# Side-chain replacements in a nanobody designed against a HIT family protein

Target, a HIT family protein from unclassified Candidatus Dependentiae: MVQGEKSIFSKIIAHEISAKIIAETDDLIVIEDIAPKAEIHYLIIPKKEIRDVQSFHQGDFVLAGKMFEMAQQLSRTIPGAEQFRLVINSGEKVGQKVFHLHMHFLAGKMFFKDVV

Starting nanobody, numbered sequentially rather than by an antibody scheme: DVQLQESGGGLVQAGGSLRLSCAASGSALSSYVTGWWRQAPGKEREFVARIKRSGTINLADSVKGRFTISIDSAENTLALQMNRLKPEDTAVYYCFASRFALYWGQGTQVTVSS

Computed backbone of the complex, before any changes:
Amino acid sequence: MVQGEKSIFSKIIAHEISAKIIAETDDLIVIEDIAPKAEIHYLIIPKKEIRDVQSFHQGDFVLAGKMFEMAQQLSRTIPGAEQFRLVINSGEKVGQKVFHLHMHFLAGKMFFKDVV
Amino acid sequence: DVQLQESGGGLVQAGGSLRLSCAASGSALSSYVTGWWRQAPGKEREFVARIKRSGTINLADSVKGRFTISIDSAENTLALQMNRLKPEDTAVYYCFASRFALYWGQGTQVTVSS
């Protein structure tokens, strides 16, 4: 997908564009969503620019485990995040708008009607 | 949790050097992504340098070739060696460490006179 241009998330990871950073590991960055859909709305983003879940190579699945570990840790440290939704929109037809894999972490009161 | 304290800031003439230090307590810095950000008066905080747990280093373009970042595991300190300083390097320099949260020091002032 990327044709020599970094995704917006890759630019944020490189600190070329500003974002509210919540946490960072060697492989992940966590930022606030700029248009929150819940009281707590973060994006858990692998630094490796993977388009979507469908694009994982065999070695990439360790990143999924690290993303879930991050969600668990956020729920333990952030008040009001003890229960949460994790959402990945994997594909344009289901609402993915940035083609750099990211997982929504949603907690507290939701500002939307549940779809499931 | 980790607690961070910067030192080594001060006034230096353009072209000079300073070495900043960030002492950590509570946890080993080697367990974190660590680095430096800076904030000039009236500006947003700006990325300077990062070192991953893996040892991979990233520097902002504005400081490449002039600044070096390193960890001393025995002293549990993070250092920023700043050479060929310019007036535009004037800022408060903040040490950070992160894994599942961000931890910041209180900052140390660097002033580069022309």
């Amino acid at each position: 997908m990327v044709q020599g241009e970094k995704s917006i998330f890759s630019k944020i990871i490189a600190h070329e564009i500003s974002a509210k950073i919540i946490a960072e590991t060697d492989d992940l960055i966590v930022i606030e969503d700029i248009a929150p859909k819940a009281e707590i709305h973060y994006l858990i983003i692998p630094k490796k620019e993977i388009r979507d879940v469908q694009s994982f190579h065999q070695g990439d699945f360790v990143l999924a485990g690290k993303m879930f570990e991050m969600a668990q840790q956020l729920s333990r440290t952030i008040p009001g995040a003890e229960q949460f939704r994790l959402v990945i929109n994997s594909g344009e037809k289901v609402g993915q708008k940035v083609f750099h894999l990211h997982m929504h972490f949603l907690a507290g009161k939701m500002f939307f009607k549940d779809v499931v | 949790d980790v607690q961070l304290q910067e030192s080594g800031g001060g006034l230096v003439q353009a072209g000079g050097s300073l070495r900043l230090s960030c002492a950590a307590s509570g946890s080993a810095l080697s367990s974190y992504v660590t680095g430096w950000w800076r904030q000039a008066p009236g500006k947003e905080r700006e990325f300077v340098a990062r070192i991953k747990r893996s040892g991979t280093i990233n520097l902002a373009d504005s400081v490449k070739g002039r600044f070096t970042i390193s960890i001393d595991s025995a002293e549990n300190t993070l250092a920023l060696q700043m050479n060929r300083l310019k007036p535009e390097d004037t800022a408060v320099y903040y040490c950070f460490a992160s894994r599942f949260a961000l931890y910041w020091g209180q900052g140390t002032q660097v002033t580069v006179s022309s």

All structures and binding effects described here were computed, and none was measured.

1. The first candidate combined R53W in CDR2 with L102Q in CDR3 and was predicted to impair binding relative to its parent, the starting nanobody. In the parent, R53 lay against target D26 and hydrogen-bonded to it through the backbone, while L102 rested on target I21. The candidate could not be placed reliably on the target. A bulky indole beside the aspartate or a polar amide beside the isoleucine might have been responsible, but the two were not separated.

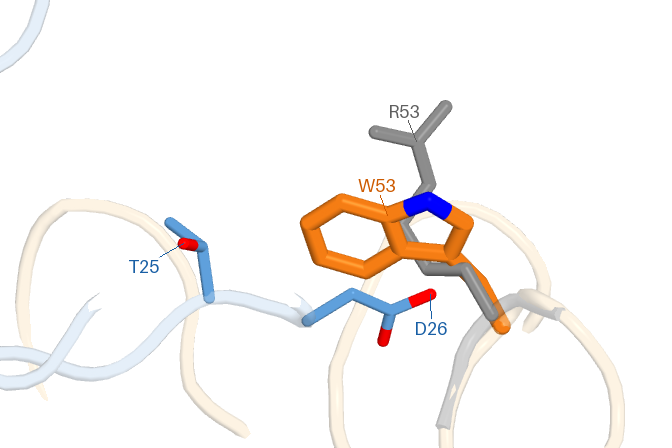
R53W near target T25 and D26, with the old side chain in gray, the new one in orange and target residues in blue. Dashes in these pictures mark polar contacts in a single prediction; a bond that most other predictions lack is treated as absent in the text.

2. S98D, in CDR3, was predicted to impair binding severely. The parent's serine sat against target E24, a strand residue, and hydrogen-bonded to its backbone. No dependable model of the complex emerged with aspartate. The larger side chain may have been unable to keep that close approach, and it also brought a negative charge toward a glutamate.

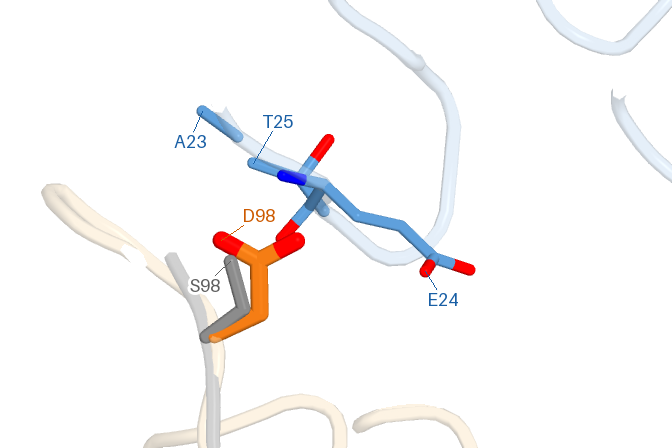
S98D laid onto the parent's pose, with target A23, E24 and T25.

3. A large impairment of binding was also predicted for S98H. Histidine can donate a hydrogen bond and carries no negative charge, yet the candidate's position on the target was uncertain. Charge repulsion therefore could not account for both results. More probably, the space beside target E24 suited a small hydroxyl group and little else.

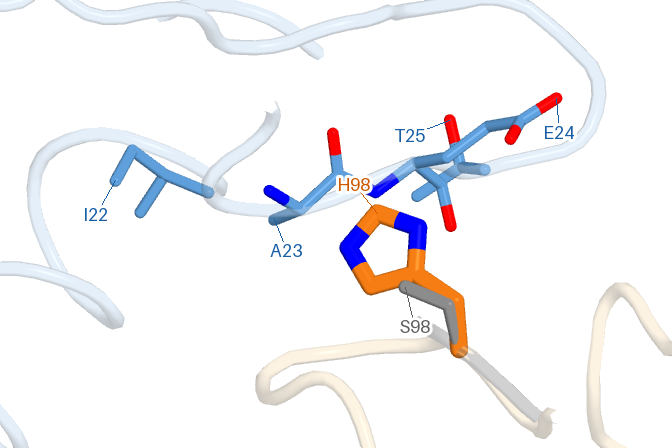
S98H laid onto the parent's pose, with target I22, A23, E24 and T25.

4. The replacement L102K was predicted to impair binding greatly. Leucine had offered a nonpolar surface to target I21, and with lysine no trustworthy arrangement was found. Lysine has a hydrocarbon stem, but its charged tip is costly to withdraw from water, which probably made it a poor neighbor for isoleucine.

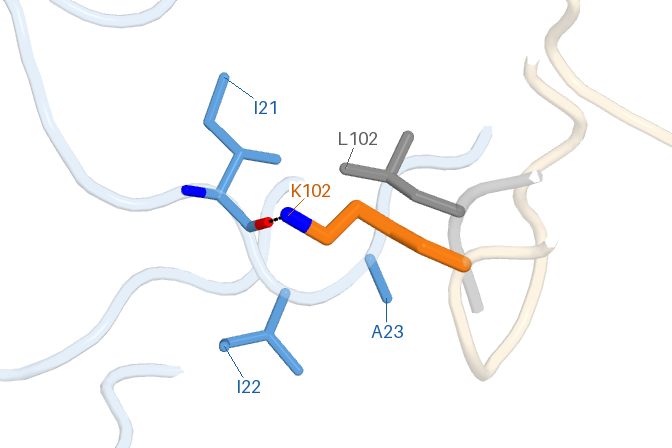
L102K beside target I21, I22 and A23.

5. With R99G, in CDR3, the prediction was a severe impairment of binding. The arginine had only grazed target A23, E24, T25 and M70, yet its removal left the binding geometry unresolved. Such light contacts did not explain so large an effect. Glycine may have loosened the loop between S98 and F100, both of which engaged the target.

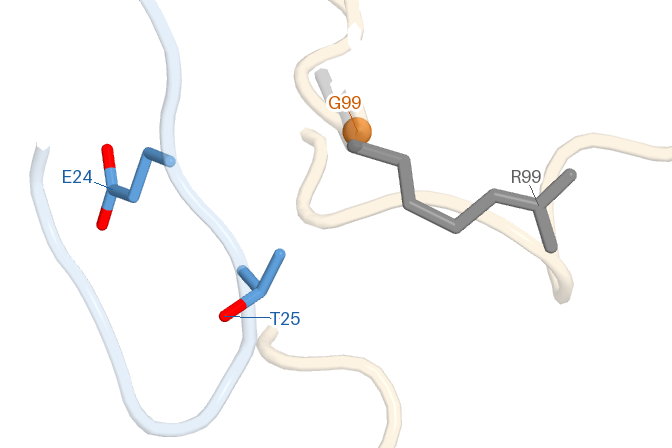
R99G laid onto the parent's pose, with target E24 and T25.

6. L102M was predicted to improve binding. Whereas leucine had rested on target I21 alone, methionine lay along I21, I22 and A23, and its backbone formed a hydrogen bond with the backbone of I22. The unbranched, flexible side chain apparently kept the nonpolar character of the position while letting the nanobody settle closer to the target strand. This candidate became the parent.

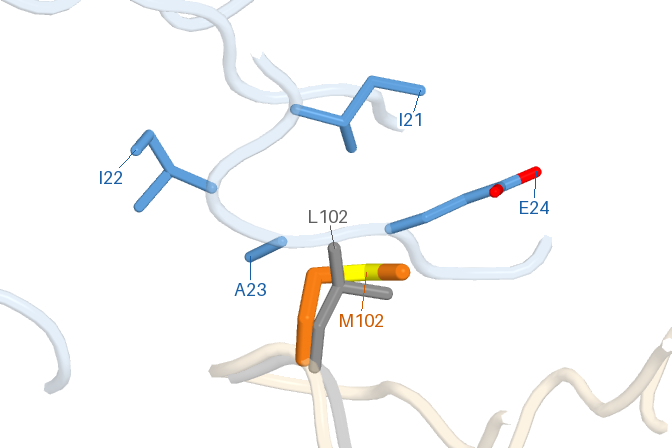
L102M beside target I21, I22, A23 and E24.

7. R99Y was predicted to impair binding compared with the new parent. Tyrosine made a firmer contact with target T25 than arginine had, but the interface suffered elsewhere. Nanobody R53 no longer nestled against target D26, S98 lost its close fit with target E24, and M102 lost its backbone hydrogen bond to target I22. Accommodating the ring seemed to cost more than its local contact returned.

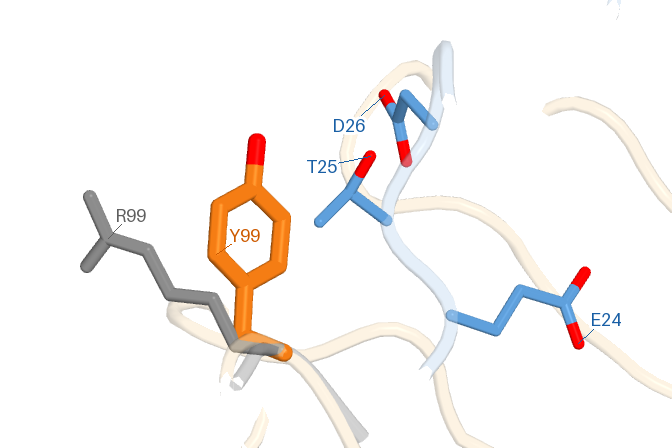
R99Y beside target E24, T25 and D26.

8. For F100L, in CDR3, binding was predicted to be greatly impaired. The phenylalanine had lain against E69, M70 and Q73 on a target helix, and the leucine candidate had no reliable docking position. Since both residues are hydrophobic, the result suggested that this patch called for the breadth or flatness of a ring.

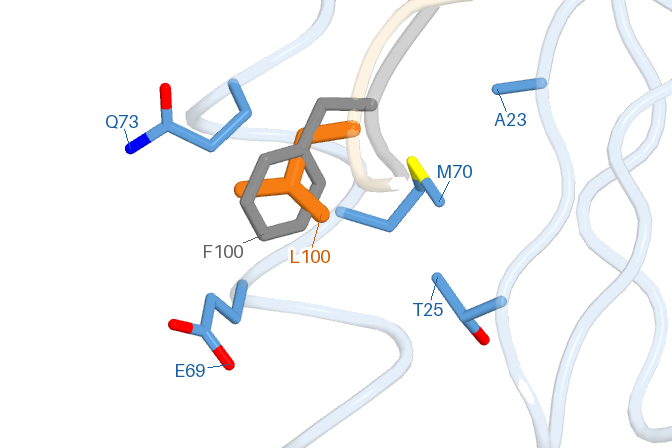
F100L with target A23, T25, E69, M70 and Q73.

9. The candidate carrying R99F was predicted to impair binding. Like tyrosine, phenylalanine exchanged arginine's light contacts for closer packing against target T25, although this time no losses were evident elsewhere. The contacts alone gave no explanation. Arginine's flexibility, or its positive charge near an acidic stretch of the target, may have supplied something that neither ring could.

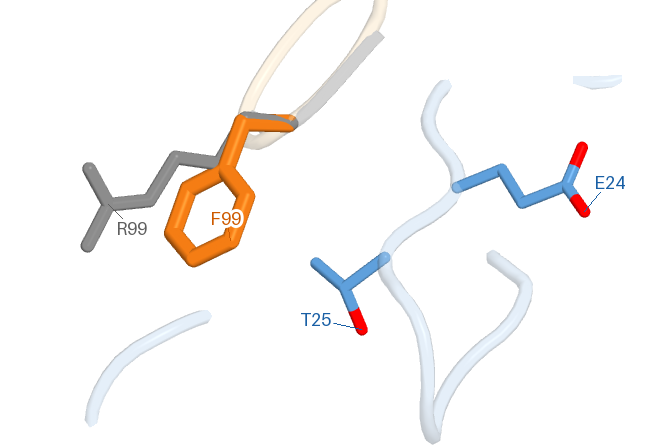
R99F beside target E24 and T25.

10. S54P, in CDR2, was predicted to impair binding sharply. The serine had hydrogen-bonded to target D26 through its backbone, and the proline candidate could not be modelled on the target with confidence. Proline lacks an amide hydrogen and restricts the main chain, so it may have removed the donor or distorted the loop that presented it.

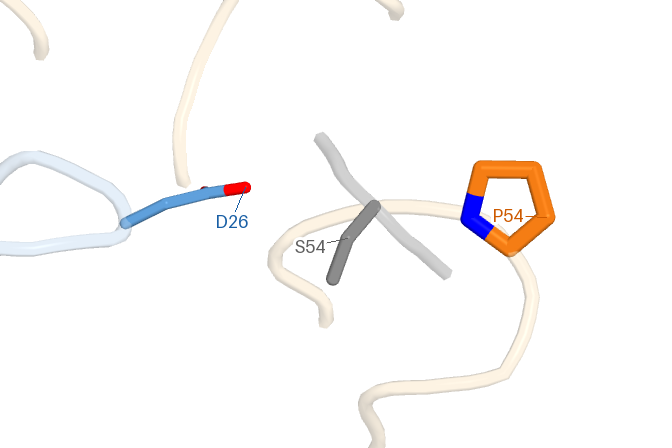
S54P laid onto the parent's pose, with target D26.

11. A severe impairment of binding was predicted for S98E. No credible complex was obtained once glutamate took the place of the serine that bonded to the backbone of target E24. Its extra reach over aspartate offered no remedy, in keeping with a position that had little room to spare and an acidic neighbor.

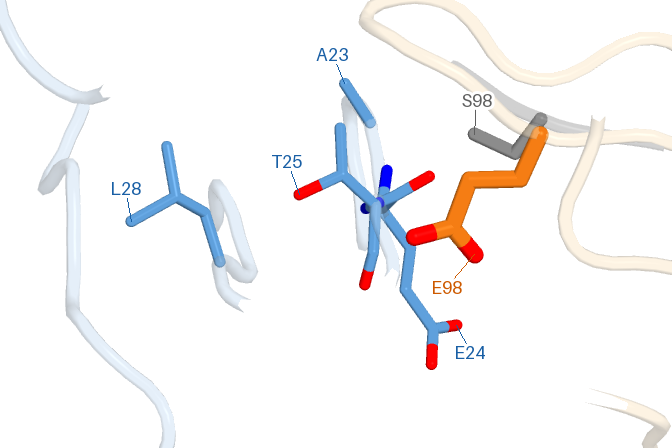
S98E laid onto the parent's pose, with target A23, E24, T25 and L28.

12. The paired CDR2 replacements K52H and S54T were predicted to impair binding greatly. In the parent, K52 lay against target D26 and hydrogen-bonded to its backbone, though it also came near the like charge of target K47, while S54 bonded to D26 through its own backbone. The candidate's placement was indeterminate. A rigid imidazole or a branched threonine could have disturbed the fit around D26, and the pair did not reveal which.

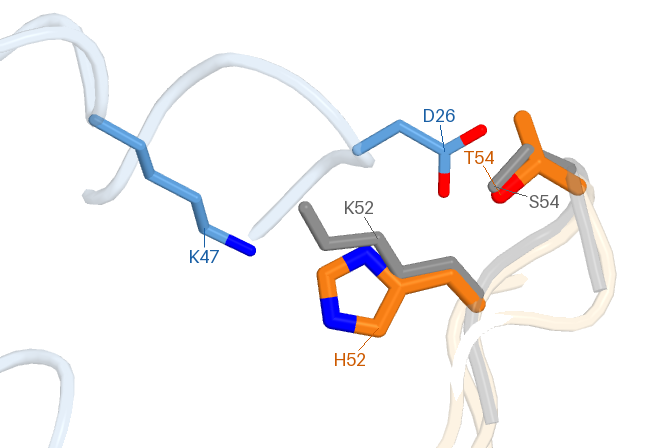
K52H and S54T with target D26 and K47.

13. S31N in CDR1, together with R53T in CDR2, was predicted to improve binding. Position 31 had no persistent contact with the target before or after. At position 53, threonine kept both the backbone hydrogen bond and the close contact with target D26, and it added a further hydrogen bond to that residue. A short hydroxyl side chain is a natural partner for aspartate, which made this a plausible source of the gain, although neither replacement was tested alone. Both were carried into the next parent.

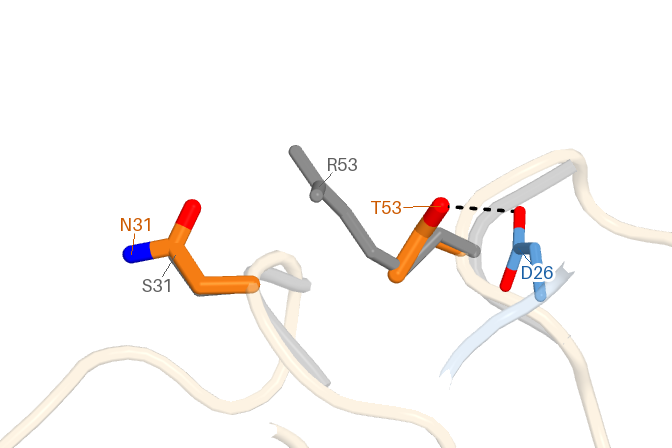
R53T and S31N, with target D26.

14. Combining S54Y with R99E was predicted to impair binding severely. Tyrosine leaned against target D26, but the backbone hydrogen bond made by serine was gone. Glutamate at 99 still brushed target A23, E24, T25 and M70, while losing arginine's slight contact with target E69. The missing bond and the reversal of charge near acidic residues were both reasonable causes, and their shares could not be assigned.

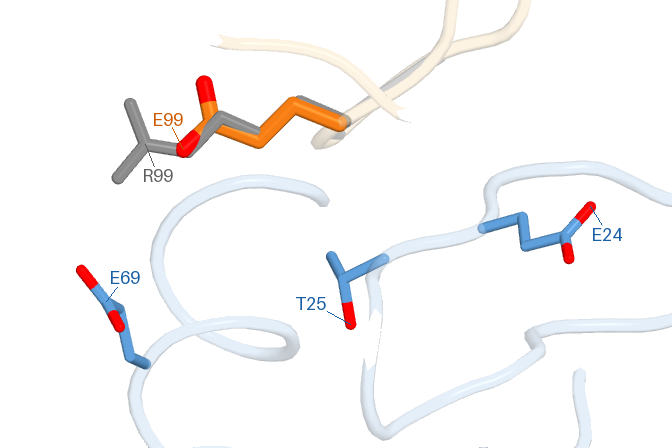
R99E with target E24, T25 and E69.

15. R50H in CDR2 and F96T in CDR3 were together predicted to leave binding essentially unchanged. R50 had formed a salt bridge with target E24 and a hydrogen bond to the backbone of target I13, whereas histidine only skimmed target H15 and E24. Threonine at 96 gave up phenylalanine's faint contact with E24, and M102 lost its contact with target A23. Relief of the repulsion between R50 and target K47 may have offset these losses, though the contacts did not settle the matter. The parent was retained.

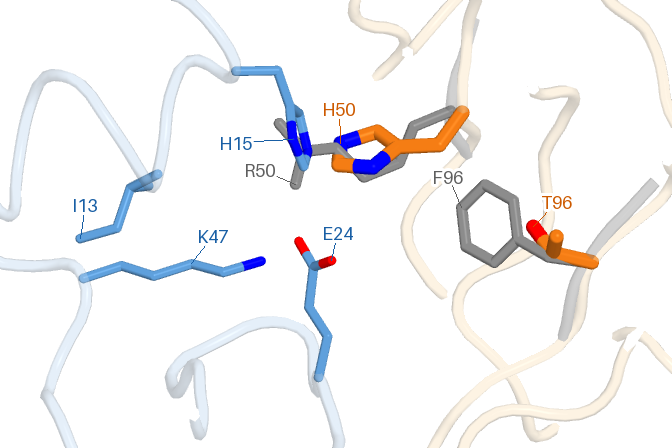
R50H and F96T with target I13, H15, E24 and K47.

16. The single replacement K52L was predicted to improve binding. Leucine stayed against target D26 but gave up lysine's hydrogen bond to the D26 backbone, and it no longer held a positive charge near target K47. Removing that repulsion while keeping an aliphatic contact was probably worth more than the lost bond. The candidate became the parent.

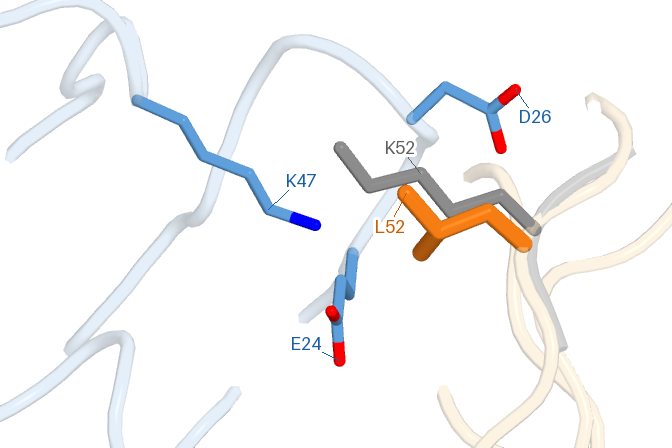
K52L with target E24, D26 and K47.

17. S98R was predicted to impair binding greatly. Arginine might in principle have paired with target E24, but with serine's close fit and hydrogen bond to the E24 backbone at stake, the model produced no convincing complex. Acidic, aromatic and basic replacements had now fared alike, pointing to size and hydrogen-bond geometry more than charge.

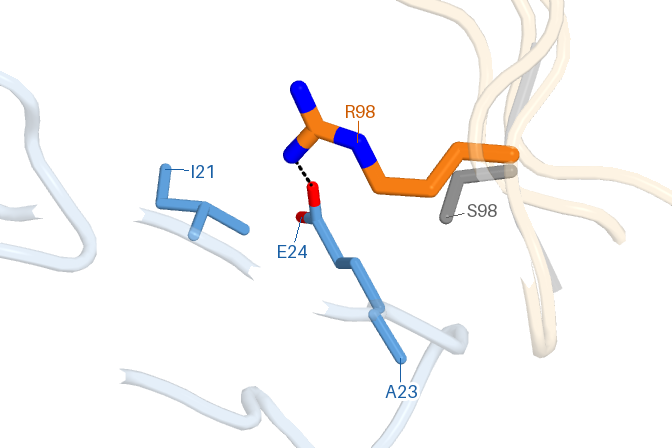
S98R with target I21, A23 and E24.

18. For L52H combined with S98N, the prediction was a large impairment of binding. The parent's L52 had rested on target D26 and its S98 had bonded to the backbone of target E24, whereas the candidate could not be positioned reliably. The loss at 98 would have fitted the earlier intolerance of larger residues there. However, histidine at 52 had also appeared in an unfavorable pair before, so neither replacement could be singled out.

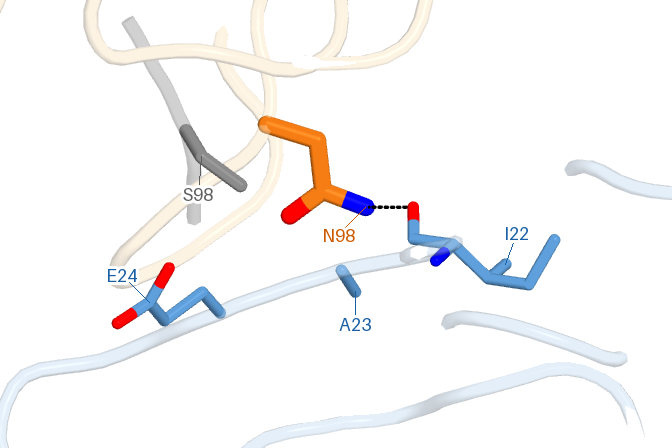
S98N with target I22, A23 and E24.

The best design overall was candidate 16, which carried S31N, K52L, R53T and L102M. It was predicted to bind far better than the starting nanobody, and its interface was modelled with confidence.

Final nanobody: DVQLQESGGGLVQAGGSLRLSCAASGSALSNYVTGWWRQAPGKEREFVARILTSGTINLADSVKGRFTISIDSAENTLALQMNRLKPEDTAVYYCFASRFAMYWGQGTQVTVSS

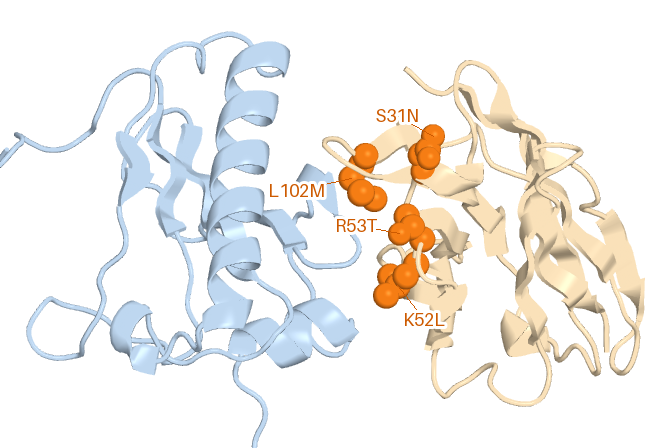
The final complex, with the target in pale blue, the nanobody in pale orange and the side chains that differ from the start as orange spheres.

The predictions favored a binder that followed the target from I21 to D26, with close backbone contacts supported by well-fitted side chains. In CDR3, this meant a flexible, nonpolar methionine at 102 along target I21 to A23, a small serine at 98 bonded to the backbone of target E24, and an aromatic F100 against the helix bearing E69, M70 and Q73. Arginine was preferred at 99, where the backbone also bonded to target E24 in the final model.

Around target D26, the predictions favored an uncharged aliphatic residue at 52, serine at 54 with its backbone bond intact, and probably threonine at 53, whose effect was never separated from that of S31N. Nanobody R50 bonded to target I13, H15 and E24, although it could be replaced alongside F96 with little predicted change. Nanobody V33 lay against target E24 and T25, framework W37 against H15 and I21, and framework F47 against H15, but these positions were never varied.

The predictions argued against anything larger than serine at 98, glycine or aromatic rings at 99, leucine in place of the ring at 100, lysine at 102, proline at 54, and a positive charge at 52 near target K47.